# Designing a minibinder against RimM

The target is ribosome maturation factor RimM from Acidobacteriota: MPVEHGSWREMAVVGIVARTHGRHGEVVVNPETDFPEERFRAGGTLFMAQAGMPVAVKIRDAWFHGGRPVVSFERVDTLSAAESLRGAELRVPDEALRPLPPDTWYEHDLVGCVVRTVSGDEVGTVAAVEGPAEAKRLIVGPRGREIDVPLVAEICVTVDADAESIVIDPPPGLLEVNRTRAAAGGRRSGRRGTGSDE

The starting binder is an 84-residue helical miniprotein: MSYDYYRRDAQTFLAYLAAMDPDSERARRIIELAGLSLMNYMGDDPEAAKEFLREVEGLSEKHIRKIEEAIEEEDRRRRERRRR

Computed backbone of the complex, before any changes:
């Protein structure tokens, strides 16, 4: 369906072109969506503004590099053409918004969920969701004692955002090792044993 | 993108795998994610990713072989995209 002149302002932003990538017209996109793999895929159609009017641009191919989508648009084949897209907003109309795929969630709906094991032990509350789109992790527990939980069906066996409840089935002993290390000193540890340089 | 962001991803998936049977169906997706995370962490360098992997404690030879295969598969996918 053709898009009316004023509809640009009503379209949802799903990304912003950050810079060029390579010499064949690809661009790196800063995503503005919780599901960039669904938005940035071959055959998808996005919209850019041209003189205030939405203009359709079709994705030839897309992949992830360094945690961000790299996108090749049809008819954008040179570095020069890709440079002209720097800073462009990529939008979709509201009717192109679709129900989430099975086993997907908005990150803001997962924050605050109580996490329990399949045996009923409470692990903590989701404080954040981190990681690239294809490899999300839940950050669970109180600050300073966080546990990373892969957001995959093999580990998160029940995710019920409406009930604010997540049930996990961690490998045997994984949570026990963390508990044992925290308690082993008989006094509070001065640091976590994660090894992260955050 | 932050170096620590990718490091934490890789460390998480490898820690879970170390506690799993690498032949289990349950481990299959996590092995794929470990390979992807190591490629991200090592700047798209499969040999650096394999070197890092071999120094990780708690991984059996079978773990290492399966994750190395995932690294190679991810490298192949990335190289094919670049040649397009």
């Amino acid at each position: 369906m053709p898009v009316e002149h004023g509809s640009w302002r009503e379209m949802a932003v799903v990304g912003i072109v950050a810079r060029t990538h390579g010499r064949h017209g690809e661009v790196v996109v800063n995503p503005e969506t919780d599901f960039p793999e669904e938005r940035f895929r071959a055959g998808g159609t996005l919209f850019m503004a041209q003189a205030g009017m939405p203009v359709a641009v079709k994705i030839r191919d897309a992949w992830f590099h360094g945690g961000r989508p790299v996108v090749s648009f049809e008819r954008v084949d040179t570095l020069s053409a890709a440079e002209s897209l720097r800073g462009a907003e990529l939008r979709v109309p509201d009717e192109a918004l679709r129900p989430l795929p099975p086993d997907t969630w908005y990150e803001h709906d997962l924050v605050g969920c109580v996490v329990r094991t399949v045996s009923g032990d409470e692990v903590g509350t989701v404080a954040a969701v981190e990681g690239p789109a294809e490899a999300k992790r839940l950050i669970v527990g109180p600050r300073g004692r966080e546990i990373d939980v892969p957001l995959v069906a093999e580990i998160c066996v029940t995710v019920d955002a409406d009930a604010e409840s997540i049930v996990i089935d961690p490998p045997p002993g994984l949570l026990e090792v963390n508990r044992t290390r925290a308690a082993a000193g008989g006094r509070r540890s001065g640091r976590r044993g994660t090894g992260s340089d955050e | 993108m932050s170096y620590d962001y990718y490091r934490r991803d890789a460390q998480t998936f490898l820690a879970y795998l170390a506690a799993m049977d690498p032949d289990s169906e349950r481990a299959r997706r996590i092995i794929e994610l470990a390979g992807l995370s190591l490629m991200n962490y090592m700047g798209d360098d499969p040999e650096a990713a394999k070197e890092f992997l071999r120094e990780v404690e708690g991984l059996s030879e079978k773990h290492i072989r399966k994750i190395e295969e995932a690294i190679e598969e991810e490298d192949r996918r990335r190289r094919e995209r670049r040649r397009r």

The binder rests its first two helices on a mixed surface of the target. A loop from G131 to K136 lies beside the charged strand residues R137 and D148. Next come a hydrophobic patch, formed by P150, I155, P171 and L174, and the acidic residues E154 and D169.

All structures and binding effects here are computed, and however plausible they look, none has been measured. Every substitution is made in the binder, and each design is built on and compared with the best design so far.

## Design 1: R to K at position 8

R8, in helix 1, packs against target R137 and D148. It forms a salt bridge with D148 but also sits close to the like charge of R137. Replacing it with K is predicted to be harmless, with no gain to justify keeping it. K8 retains the salt bridge and gives up both the packing and the close approach to R137, so the losses may offset the relief.

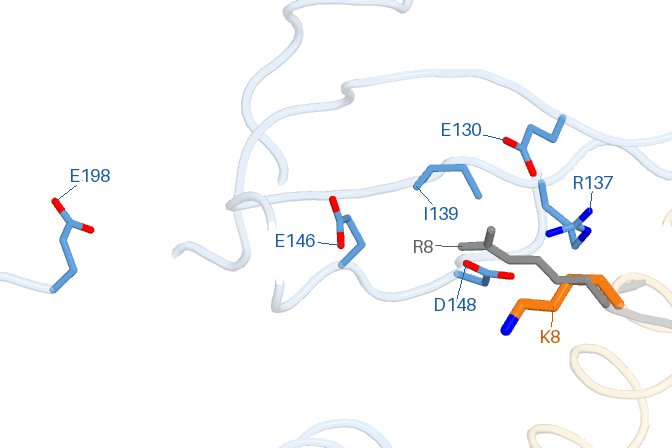
R to K at position 8 near target E130, R137 and D148, with the old side chain gray, the new one orange and target residues blue. Here and below, any dashes link polar atoms that lie close in one sampled model; the text counts only contacts that most of the models share.

## Design 2: M to D at position 1, D to Y at position 4, R to Q at position 26

M1, at the chain's start, and D4, in helix 1, have no consistent target contact. R26, in helix 2, packs against target E154 and binds D169 through a salt bridge and a backbone hydrogen bond.

This design is predicted to bind far worse and is dropped. It has no reliable placement on the target. Losing the positive charge beside D169 is a plausible cause, but the three substitutions arrive together and none can be singled out.

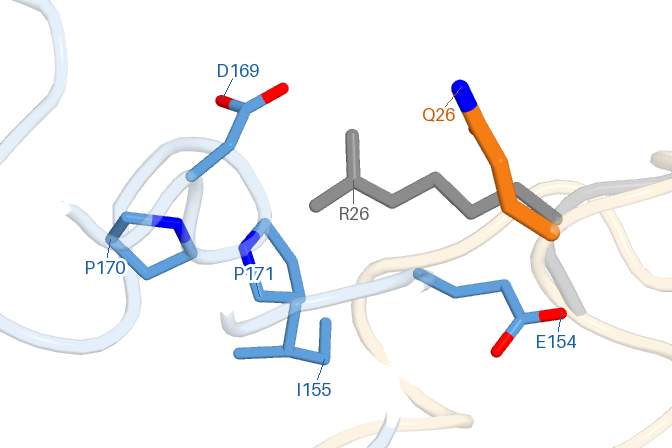
R to Q at position 26, laid onto the earlier pose near target E154 and D169.

## Design 3: R to F at position 81

R81 lies in helix 4 and makes no lasting contact with the target. Predicted binding is about the same with F, so R stays. The binder shifts on the target, but F81 also remains out of contact, which probably explains why so different a side chain matters so little.

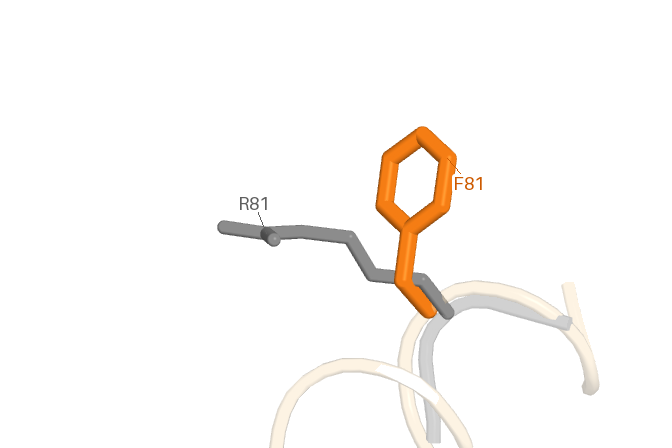
R to F at position 81, with the old binder laid onto the new pose and no target residue close enough to draw.

## Design 4: D to N at position 9

D9, in helix 1, forms a salt bridge with target R137. With N in its place, the binder is predicted to bind better, and this becomes the best design so far.

N9 packs against R137 and hydrogen-bonds both to it and to the backbone of target A135. An amide can donate a hydrogen bond, which a charged carboxylate cannot, and this added link to the loop may outweigh the lost salt bridge. Elsewhere, binder R26 gains a hydrogen bond to the target's E154 backbone, while binder L33 loses its packing on A135.

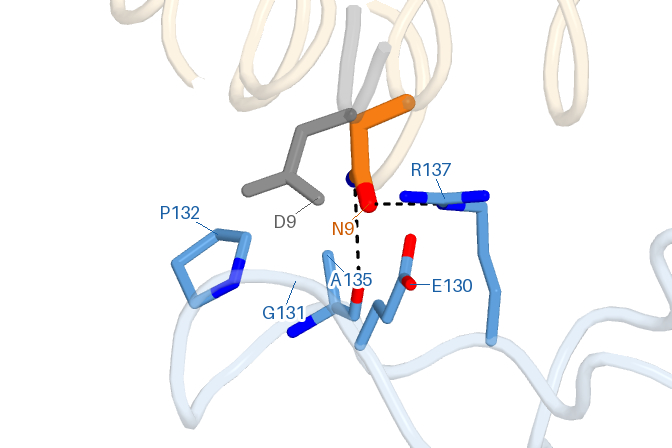
D to N at position 9 near target A135 and R137.

## Design 5: A to R at position 18

A18 belongs to helix 1 but does not engage the target. The substitution is predicted to make little difference and is not kept. R18 finds no target partner either, presumably because this position faces away from the site.

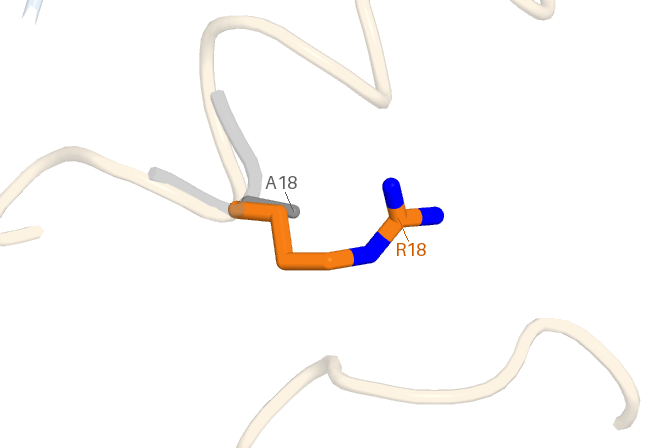
A to R at position 18, with no target residue close enough to draw.

## Design 6: Y to I at position 5

Y5, early in helix 1, packs against target G131 and P132 and hydrogen-bonds to the G131 backbone. Changing it to I is predicted to be helpful, and the substitution is carried forward.

I5 only grazes target E130, G131 and R137, while binder M1 now packs against G131. A smaller side chain may let the end of the helix settle more comfortably against the loop, though the contacts alone do not account for the gain.

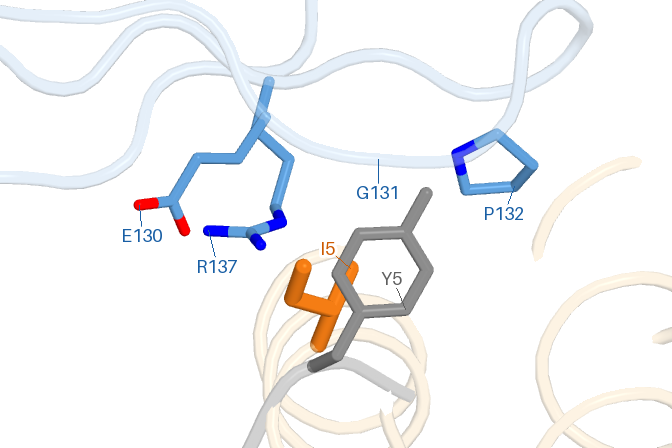
Y to I at position 5 near target E130, G131, P132 and R137.

## Design 7: M to N at position 1, R to K at position 8, E to P at position 25

In the best design so far, M1 packs against target G131 and P132. R8 forms salt bridges with target E130 and D148 while still lying near R137. E25, at the start of helix 2, has no regular target contact.

The combination is predicted to bind better, and all three substitutions are kept. Neither N1 nor P25 holds a target contact, K8 just brushes R137, and binder R26 loses its hydrogen bond to the E154 backbone. These losses do not explain an improvement. Proline can stabilize the first turn of a helix, and K8 may ease repulsion from R137, but K alone made no predicted difference in design 1, and no single substitution can take the credit.

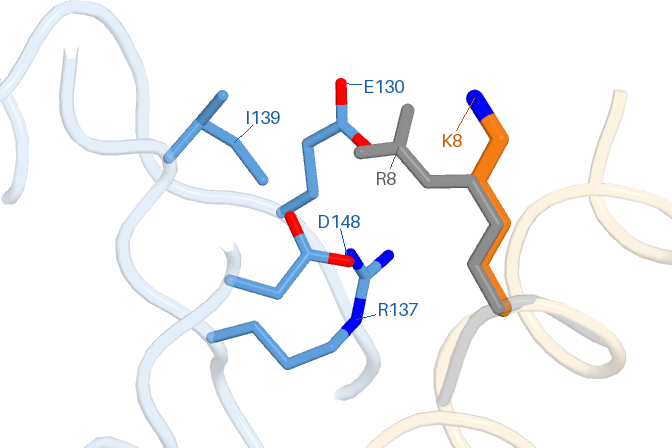
R to K at position 8 near target E130, R137 and D148.

## Design 8: Y to N at position 16

Y16, in helix 1, lies against target P150, I155, P171 and L174 and hydrogen-bonds to the D148 backbone. N here is predicted to be very harmful, so Y is retained. No dependable bound arrangement emerges. A short, polar side chain probably can neither cover the hydrophobic patch nor reach the backbone as tyrosine does.

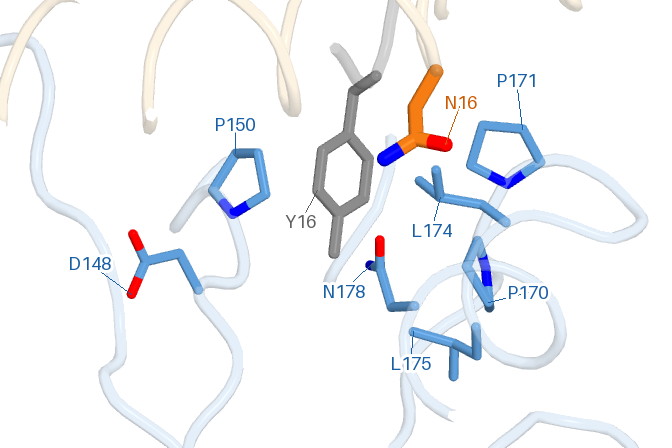
Y to N at position 16, laid onto the earlier pose near target D148, P150, P171 and L174.

## Design 9: A to R at position 18

A18 still has no target contact now that positions 1, 5, 8 and 25 have changed. R is again predicted to be harmless and is again left out. The binder moves on the target this time, yet R18 gains no partner, consistent with a position outside the interface.

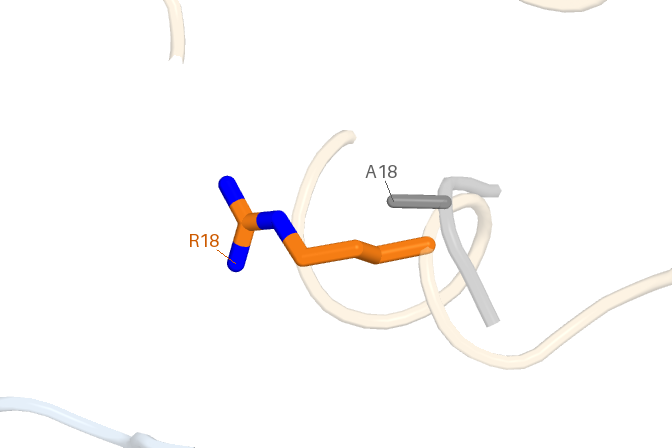
A to R at position 18, with no target residue near enough to show.

## Design 10: F to H at position 13

F13, in helix 1, packs against target A135 and P150. The design with H is predicted to bind about as well, and F stays.

H13 keeps the contact with P150 but not with A135. The binder shifts, and its R26 regains the hydrogen bond to the target's E154 backbone. A flat ring against the proline may be enough here, even a smaller and more polar one.

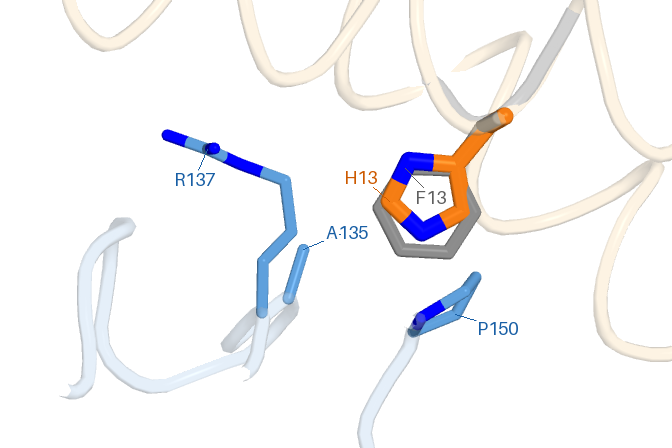
F to H at position 13 near target A135, R137 and P150, with the old binder laid onto the new pose.

## Design 11: L to A at position 17

L17 follows Y16 in helix 1 and has no persistent contact with the target. Shortening it to A gives a design that is predicted to bind better and becomes the best design so far.

A17 does not contact the target either, but the binder repositions and its R26 hydrogen-bonds to the target's E154 backbone. That bond also appears in design 10 without a predicted gain, so it is unlikely to be the whole reason. The effect may be indirect, with the smaller side chain changing how the binder's helices fit together.

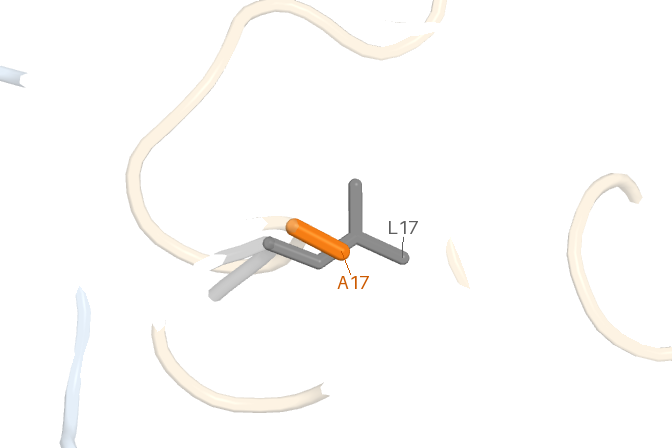
L to A at position 17, with no target residue close enough to draw.

## Design 12: V to I at position 56

V56 sits in a binder loop and has no stable target contact. The substitution is predicted to be neutral and is not adopted. Although the binder's placement changes, I56 gains no contact, so the extra methyl group appears to offer the interface nothing.

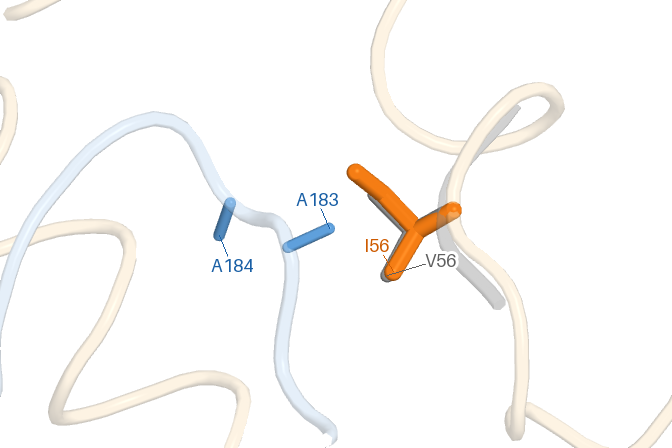
V to I at position 56 near target A183 and A184, with the old binder laid onto the new pose.

## Design 13: Y to R at position 16

Y16 still covers target P150, I155, P171 and L174 and hydrogen-bonds to the D148 backbone. With R, the binder is predicted to bind much worse, and the design is discarded. As with N, no credible bound structure results. Arginine is long and can donate hydrogen bonds, but it would put a charge on a nonpolar surface. Together, the two results suggest that this patch needs a broad, largely hydrophobic side chain.

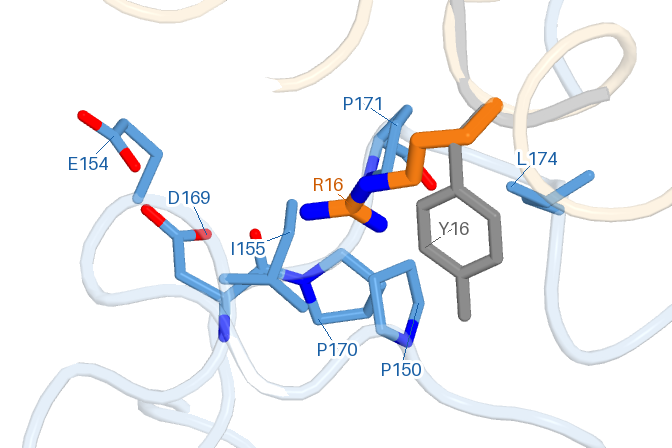
Y to R at position 16, laid onto the earlier pose near target P150, I155, P171 and L174.

## Design 14: R to K at position 26

R26 packs against target E154, forms a salt bridge with D169 and hydrogen-bonds to the backbones of both. K is predicted to be harmless but no better, so R remains. K26 preserves everything except the hydrogen bond to E154. A long, positive side chain reaching D169 seems to be what counts, which fits design 2 without proving its cause.

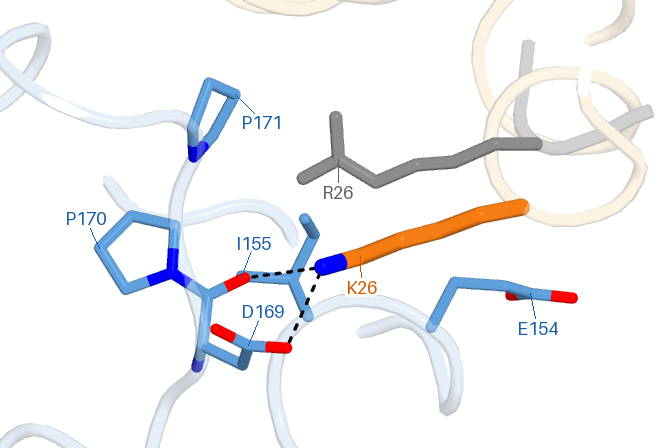
R to K at position 26 near target E154 and D169.

## Design 15: A to L at position 19

A19, at the end of helix 1, packs against target P171. Enlarging it to L leaves predicted binding essentially unchanged, and A is kept. L19 reaches target L174 as well as P171, the binder shifts, and its I5 packs against target E130. Extra contact at the rim of the hydrophobic patch may be too exposed to add much.

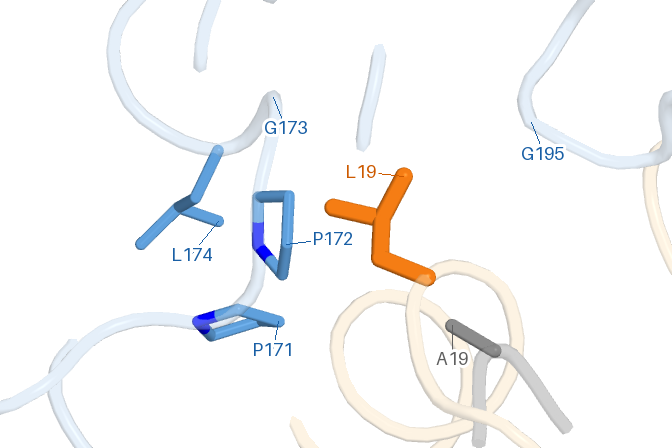
A to L at position 19 near target P171 and L174.

## Design 16: I to V at position 5

I5 makes only glancing contact with target G131 and R137. The V design is predicted to bind equally well and does not replace the best design so far. V5 skims the same residues, supporting the idea that either compact, branched side chain suits this spot better than the original tyrosine.

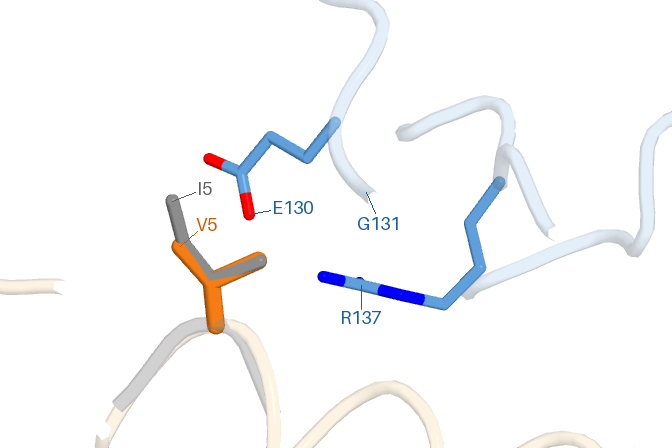
I to V at position 5 near target E130, G131 and R137, with the old binder laid onto the new pose.

## The resulting binder

The best overall is design 11, which carries N1, I5, K8, N9, A17 and P25. It is predicted to bind far better than the starting binder, and its interface is modelled with confidence.

Its sequence is: NSYDIYRKNAQTFLAYAAAMDPDSPRARRIIELAGLSLMNYMGDDPEAAKEFLREVEGLSEKHIRKIEEAIEEEDRRRRERRRR

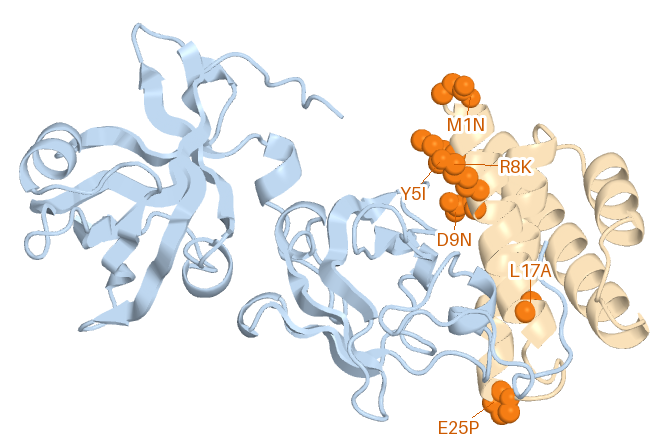
The whole final complex, with the target pale blue, the binder pale orange and side chains that differ from the start as orange spheres.

## What RimM wants from a binder

The predictions favor an interface centered on binder Y16, whose ring covers target P150, I155, P171 and L174 while it hydrogen-bonds to the D148 backbone. Avoid small polar or charged replacements there. Around it, binder F13 and I30 pack against P150, and A19 and M20 against P171. Position 13 tolerates H and position 19 tolerates L, neither with a predicted benefit. Binder T12 packs against target R137, D148 and P150 and hydrogen-bonds to D148, though it is never varied.

On one flank, the predictions favor R or K at binder position 26, facing target E154 and D169, and removing that charge looks risky. On the other, they favor neutral N over D at position 9, bonding to target R137 and the A135 backbone. Nearby, position 5 does better with compact I or V than with Y.

Outside the direct contacts, A is favored over L at binder position 17, while N1, K8 and P25 are supported only as a group. The substitutions at positions 18, 56 and 81 bring no predicted gain. An added contact or salt bridge is not in itself a sign of better predicted binding to this target.